Side-chain edits in a minibinder against hydrogenase maturation protease

The target is a hydrogenase maturation protease, an enzyme that trims the large subunit of nickel-iron hydrogenases. The site is a mostly helical, largely hydrophobic surface with a few acidic side chains.

Target sequence: MEETAATLILGVGNVALGDEGFGIHVARRIKEIGVSDNVKVEAGGVAGFDLLGLLPGVERLVIVDVMDADMPPGEIGWFELDKDFKSSEASKLSFHQVGVVELLQIAGVIGLKPKVEFLVTRPTRIEWSFELSADVQQAADKAVQHLQRLFPRRAA

Starting binder, 87 residues: MKRKFSEKRRIKILLRFIRRLKERLKKNKGSKEAKKALKKLLKLFMRYSSSPEVREVVEKALDKLLDKDFDDDDIEEIFEILLEFLE

The predicted pose of the binder on its target:
Amino acid sequence: MEETAATLILGVGNVALGDEGFGIHVARRIKEIGVSDNVKVEAGGVAGFDLLGLLPGVERLVIVDVMDADMPPGEIGWFELDKDFKSSEASKLSFHQVGVVELLQIAGVIGLKPKVEFLVTRPTRIEWSFELSADVQQAADKAVQHLQRLFPRRAA
Amino acid sequence: MKRKFSEKRRIKILLRFIRRLKERLKKNKGSKEAKKALKKLLKLFMRYSSSPEVREVVEKALDKLLDKDFDDDDIEEIFEILLEFLE
């Protein structure tokens, strides 16, 4: 595998709403640990419009978030937009507040069409809290390990 | 995120998209898609703009875009209106 794609890992969500902080917690941990040089990590700080400025040069976009999907508690799921489901199936992409799918549609009109992948877990507790539930913390650990395997630091 | 985009950089992003949408309309392909995308783009920009003066100019551009007789010249006018703020 000789492909050196520019990858953006984007953690989204809300750290103040319990399990809705999953994507941000995962992204923060990966940013602290470090990943391969061709991978950028953004943890929740990119406001919607500003994401458009980050997409040029990105060939692979990995969005880390919660999803109301039929999956075991504590497990992670990985799927690709337009392979495992279409963007027209917005109910499956009912991610909170950020409007990332809308941004991708706008970006696509000008030729910015990265491969979009979702790393997700099923939330079990959404309430005012800065802590993940036990199940989602387990999923966060798995997600971090998975991303480290996919994008190992060069020195590893 | 530690990186914050200035209002000027956001305008440059906006103009890049408008220029590409203009190119798409000239090809007479996806003009309906391009108009819809431009409308969404302007509304999104308005949400994150911090300058009342820039917001007013972008509002004028959005009003022009909602005109029933929208065409390629309208996109060029929107581009020119916004470009003045880069200079």
């Amino acid at each position: 595998m000789e492909e050196t794609a520019a990858t953006l890992i984007l953690g989204v969500g809300n750290v103040a709403l319990g399990d809705e902080g999953f994507g941000i917690h995962v992204a923060r941990r990966i940013k602290e640990i470090g990943v391969s040089d061709n991978v950028k990590v953004e943890a929740g700080g990119v406001a919607g419009f500003d994401l458009l400025g980050l997409l040029p040069g990105v060939e692979r976009l990995v969005i880390v978030d919660v999803m109301d999907a039929d999956m075991p508690p504590g497990e992670i799921g990985w799927f690709e937009l337009d392979k495992d489901f279409k963007s027209s199936e917005a109910s499956k992409l009912s991610f909170h507040q950020v409007g990332v799918v809308e941004l991708l549609q706008i970006a696509g009109v000008i030729g910015l069409k990265p491969k979009v992948e979702f790393l997700v877990t099923r939330p079990t507790r959404i309430e005012w809290s800065f802590e993940l539930s036990a199940d989602v913390q387990q999923a966060a650990d798995k997600a971090v390990q998975h991303l480290q395997r996919l994008f190992p630091r060069r020195a590893a | 995120m530690k990186r914050k985009f200035s209002e000027k950089r956001r305008i440059k992003i906006l103009l890049r998209f408008i220029r590409r949408l203009k190119e798409r309309l000239k090809k007479n392909k996806g003009s309906k898609e391009a108009k819809k995308a431009l409308k969404k783009l302007l509304k999104l920009f308005m949400r994150y703009s911090s300058s009342p003066e820039v917001r007013e100019v972008v509002e004028k551009a959005l009003d022009k875009l909602l005109d029933k007789d929208f065409d390629d010249d309208d996109i060029e006018e929107i581009f020119e209106i916004l470009l003045e703020f880069l200079e």

All structures, and all judgments of whether an edit strengthens, weakens or preserves binding, are computed rather than measured.

Residues belong to the binder unless marked as the target's. At the start, R10, I13 and L14 of helix 1, L41, L44 and F45 of helix 2, and loop residue Y48 surround target F49. F17, L21, A37 and K40 cover the region around target I106, V109 and I110. This design is the first running best, and each variant is built on the running best of the moment.

For I18E, binding is predicted to worsen greatly. I18, in helix 1, has no steady contact with the target, yet the glutamate variant cannot be placed reliably. Contacts do not explain this, though a charge here may disturb the binder's own hydrophobic packing.

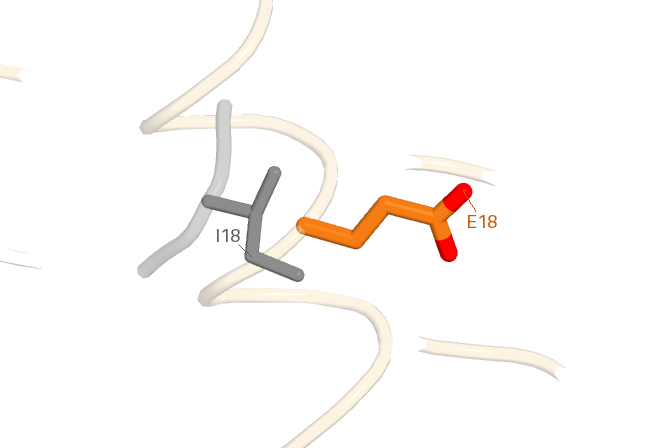
I18E, with the old side chain gray and the new one orange; target residues, blue in other close-ups, are too distant to be drawn. These views use one predicted model apiece and draw its polar contacts as dashes; the text goes by what most predictions agree on, which may be fewer bonds.

With F5L+L41W installed, the binder is expected to be far inferior. Loop residue F5 rests on target D50 and L54, and L41 on target F49 and I106, but the variant has no dependable binding mode. Leucine may cover too little surface, or tryptophan may crowd the center.

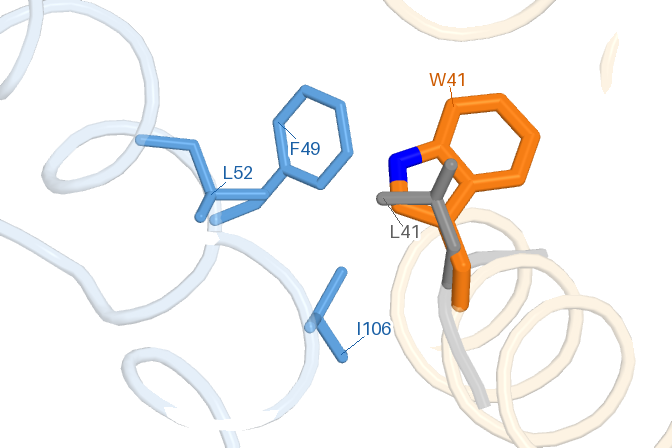
L41W, overlaid on the earlier pose, with target F49, L52 and I106.

Variant I13S+K40D+L41V has far lower predicted affinity than the running best. Originally I13 meets target F49, L52 and G53, while K40 and L41 share target I106. The new arrangement is uncertain. Shrinking two hydrophobic neighbors of target F49 plausibly loosens the interface, although the charge reversal could also contribute.

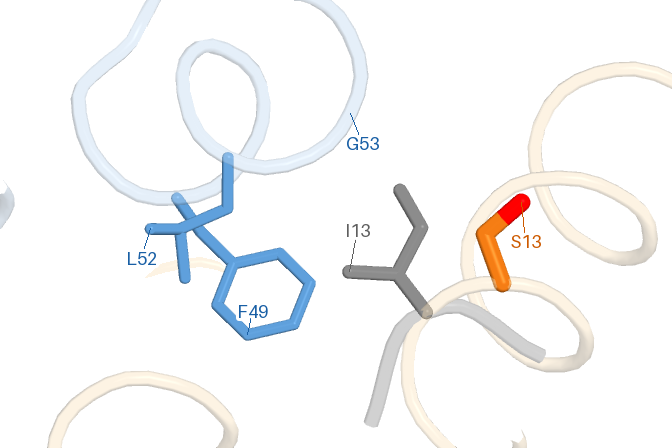
I13S, overlaid on the earlier pose, with target F49, L52 and G53.

The binder with R16K+Y48H is a comparable hit in the prediction and is not carried forward. In helix 1, R16 grazes target P56, whereas lysine makes no lasting contact. Histidine keeps the contacts of Y48 with target G48 and F49 but loses target A47, and R24 gains target I110. A smaller ring appears tolerable at position 48.

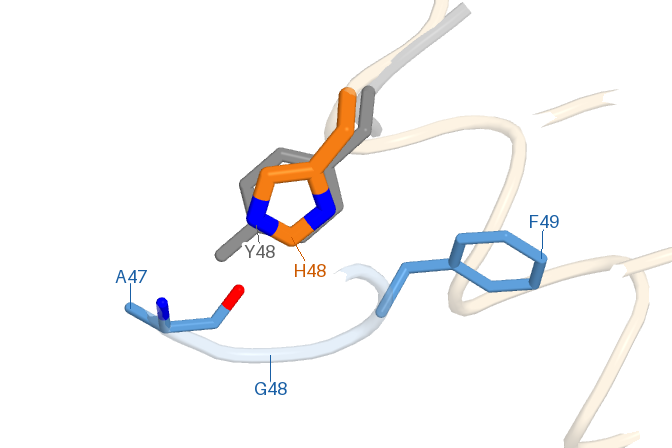
Y48H with target A47, G48 and F49.

In the case of F5H+R10V, computed binding worsens sharply. R10 lies against target F49 and forms a salt bridge with target D50, which F5 also touches. Valine cannot supply that charge pair and histidine is more polar than phenylalanine, either of which may explain why no convincing complex emerges.

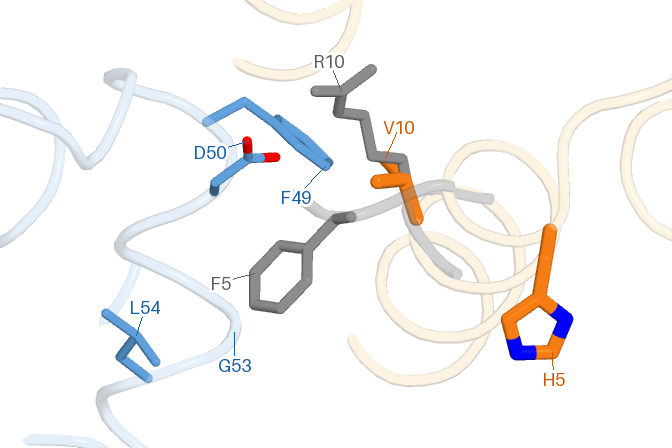
R10V and F5H, overlaid on the earlier pose, with target F49, D50, G53 and L54.

Carrying L21N+Y48K, the binder is modelled as much inferior. L21 covers target V109, and Y48 covers target A47, G48 and F49, whereas the variant's placement is unresolved. Polar replacements probably sacrifice hydrophobic contact at both ends of the site.

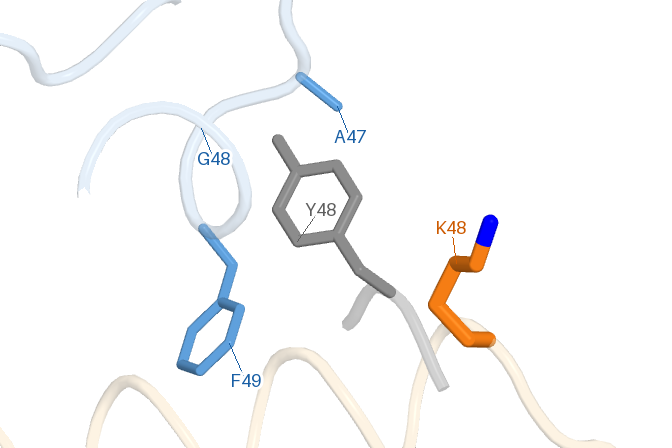
Y48K, overlaid on the earlier pose, with target A47, G48 and F49.

Variant L21W+L44Y has lower predicted affinity. The original leucines touch target V109 and target F49 and L103, respectively, and no trustworthy contacts can be assigned to their replacements. One or both rings may fit poorly, but their effects cannot be separated.

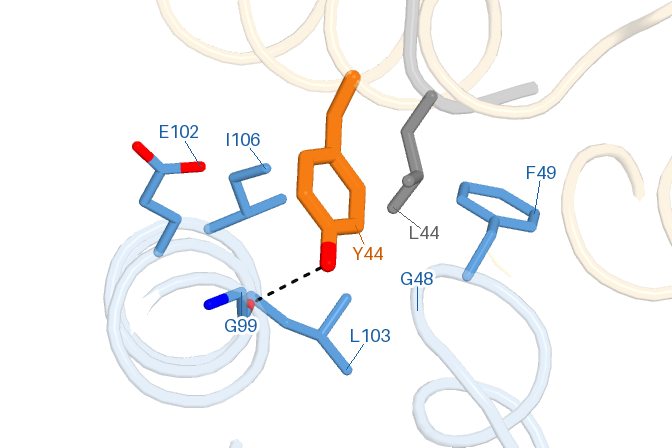
L44Y with target F49, G99, E102 and L103.

The binder with E33A+A37L is expected to be a weaker hit. In helix 2, A37 sits against target V109 and E33 brushes it. The variant finds no well-defined position, perhaps because leucine needs more room than this close approach allows.

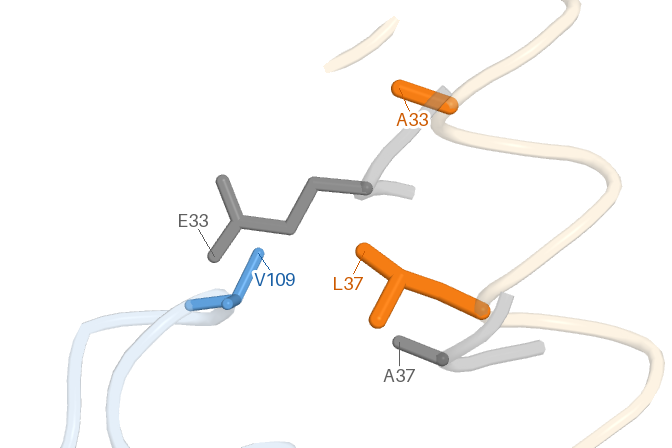
A37L and E33A with target V109.

For F17Y, predicted binding improves greatly, making this the running best. The helix 1 ring retains its contacts with target L52, I106, A107 and I110, now reaches target L112, and adds a hydrogen bond to the backbone of target L52. The gain belongs to this edit alone. The hydroxyl presumably anchors the ring to a polar backbone group without giving up hydrophobic packing.

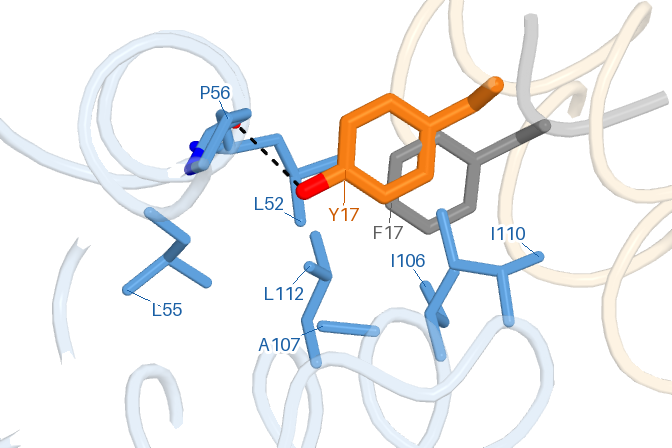
F17Y with target L52, I106, A107, I110 and L112.

With R16K+L44F installed, the binder is predicted to be about equivalent, and neither edit is kept. Lysine loses the glancing contacts of R16 with target G53 and P56. At position 44, phenylalanine retains target L103 but exchanges target F49 for target G99 and E102, apparently an even trade.

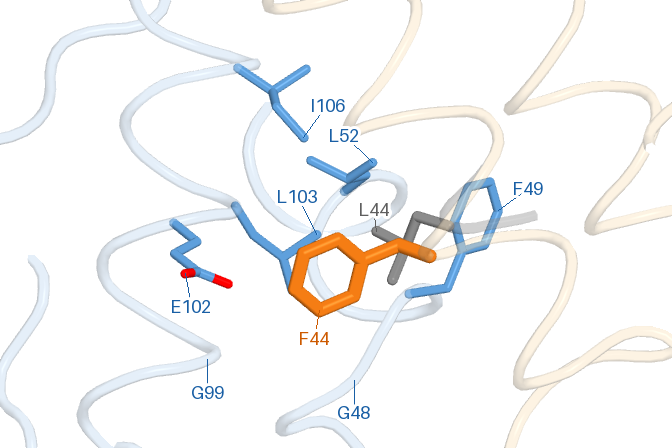
L44F with target F49, G99, E102 and L103.

Variant R16W+K40L has higher computed affinity, and both edits join F17Y in the running best. Where arginine only skimmed the surface, W16 lies against target P56, I110 and L112. L40 keeps target I106 and adds target E102 and Q105. Elsewhere, L44 gains target G48, and R20 loses its hydrogen bond to the backbone of target I110. Replacing two charged side chains with hydrophobic ones likely buries more surface, though neither edit can be credited separately.

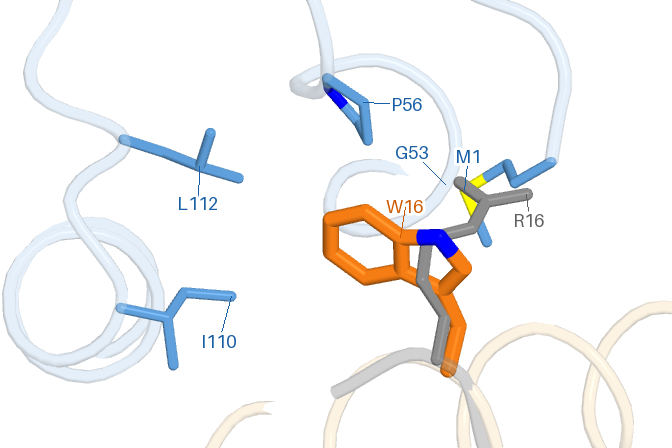
R16W with target M1, G53, P56, I110 and L112.

The binder with K8R+L14F+R20K is modelled as a comparable hit, leaving the running best unchanged. Along helix 1, position 8 still has no steady contact, F14 touches target F49 as leucine did, and K20 preserves the contact with target I110. R10 gains packing against target D50, while L21 loses target V109 and L44 loses target G48. These fairly conservative edits seem to offer no net benefit.

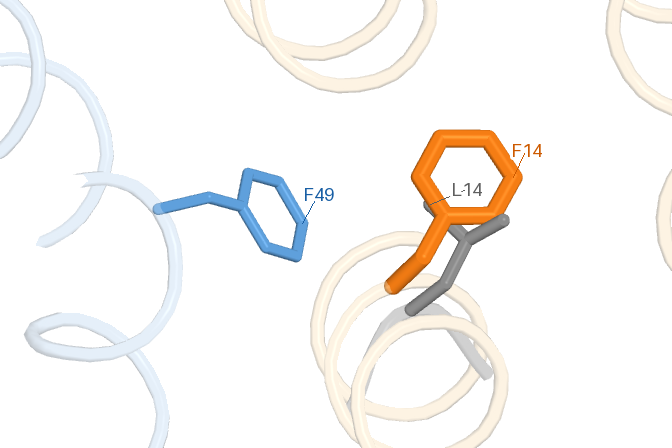
L14F with target F49.

In the case of L44H+M46L+K60E, binding is predicted to improve, and all three edits are carried forward. H44 keeps target F49 and L103, exchanges target G48 for target G99, and forms a hydrogen bond with target E102. Y48 shifts from target G48 to target D50. Histidine may suit this border between hydrophobic and acidic surface by engaging both. Positions 46, in helix 2, and 60, in helix 3, have no steady target contact before or after, but could contribute indirectly.

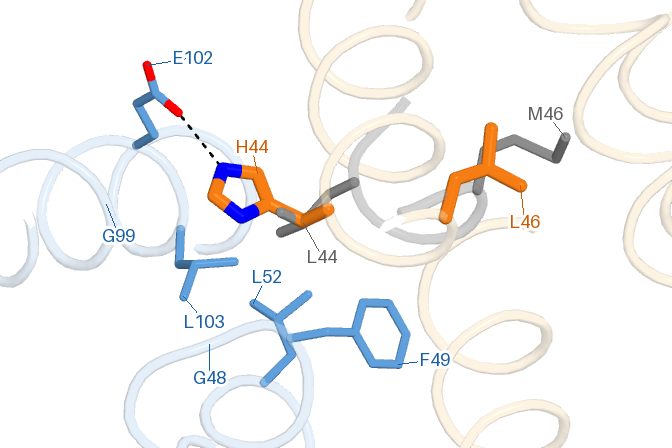
L44H and M46L with target F49, G99, E102 and L103.

Carrying F45I, the binder is expected to be inferior. Isoleucine still touches target F49, but L14 no longer does, and F5 loses both its contact with target L54 and its backbone hydrogen bond to target D50. The ring at position 45 therefore seems to help hold other interface residues in place.

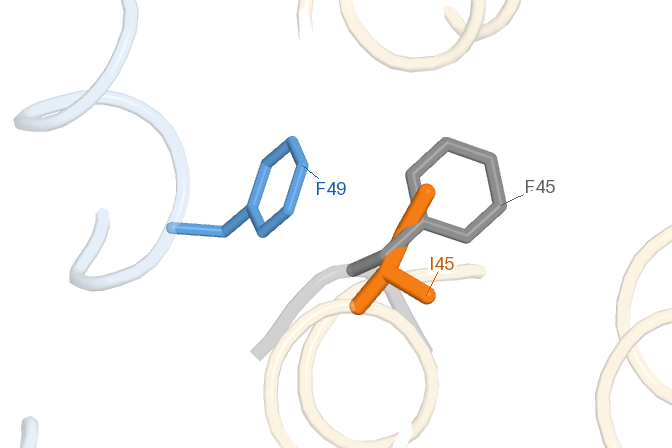
F45I with target F49.

Variant R3L+L14R+L21F has much lower predicted affinity. In the running best, loop residue R3 makes no steady contact, L14 meets target F49, and L21 meets target V109 and I110. The variant yields no reliable complex. A charge beside target F49 is a plausible cause, although added bulk at position 21 may also matter.

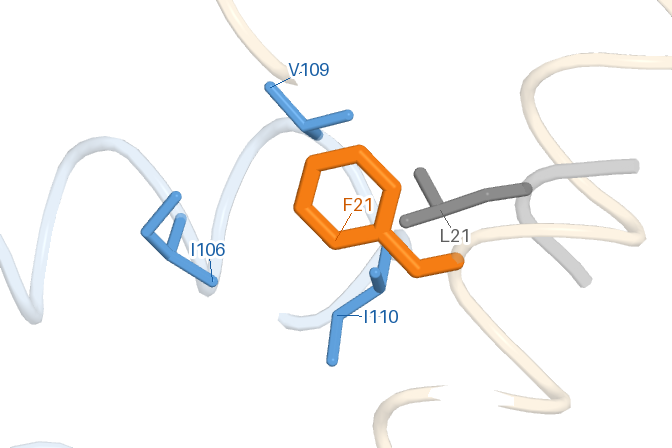
L21F with target I106, V109 and I110.

The binder with L14Y+Y48L is computed to be a far weaker hit. Y14 touches target L52 instead of target F49, and L48 gives up the contacts of Y48 with target F49 and D50. I13 also loses target F49, and F5 its hydrogen bond to target D50. R24 leaves target V109 and bonds to the backbone of target I110, which apparently cannot offset the loosened enclosure of target F49.

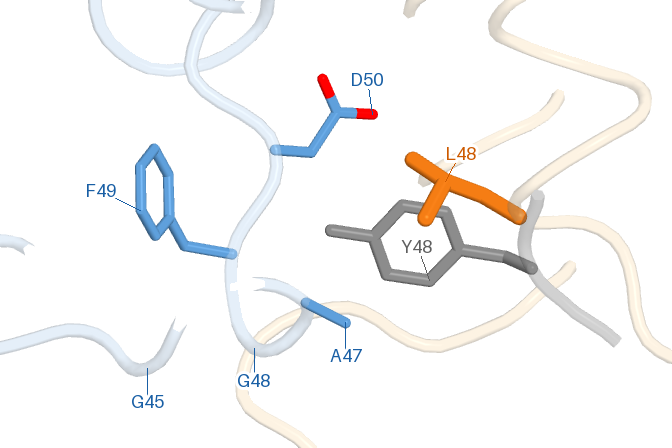
Y48L with target A47, G48, F49 and D50.

The best design overall carries R16W+F17Y+K40L+L44H+M46L+K60E. Its interface is modelled with confidence, and it is predicted to bind far better than the start.

Final binder: MKRKFSEKRRIKILLWYIRRLKERLKKNKGSKEAKKALKLLLKHFLRYSSSPEVREVVEEALDKLLDKDFDDDDIEEIFEILLEFLE

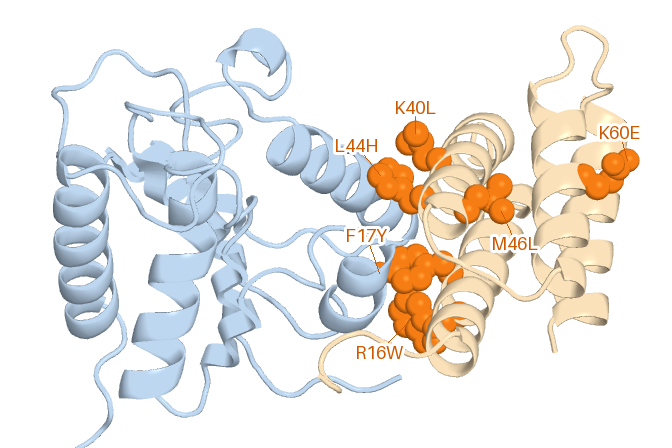
The final complex, with the target pale blue, the binder pale orange, and side chains that differ from the start as orange spheres.

The predictions favor a binder that encloses target F49 with hydrophobic side chains at positions 13, 14 and 41, phenylalanine at 45 and a ring at 48, while F5 and R10 engage target D50. Around target I106, V109, I110 and L112, they favor tryptophan at 16, leucine at 21 and 40, and a small residue at 37. Polar groups fare best where they add a hydrogen bond and preserve packing: most clearly tyrosine at 17, facing the backbone of target L52, and probably histidine at 44, facing target E102.

The predictions argue directly against glutamate at 18 and isoleucine at 45. Less certainly, because the edits come in combination, they disfavor thinning the hydrophobic enclosure of target F49 or adding charge to it, removing the R10 salt bridge, and placing bulkier side chains at 21, 37 or 41.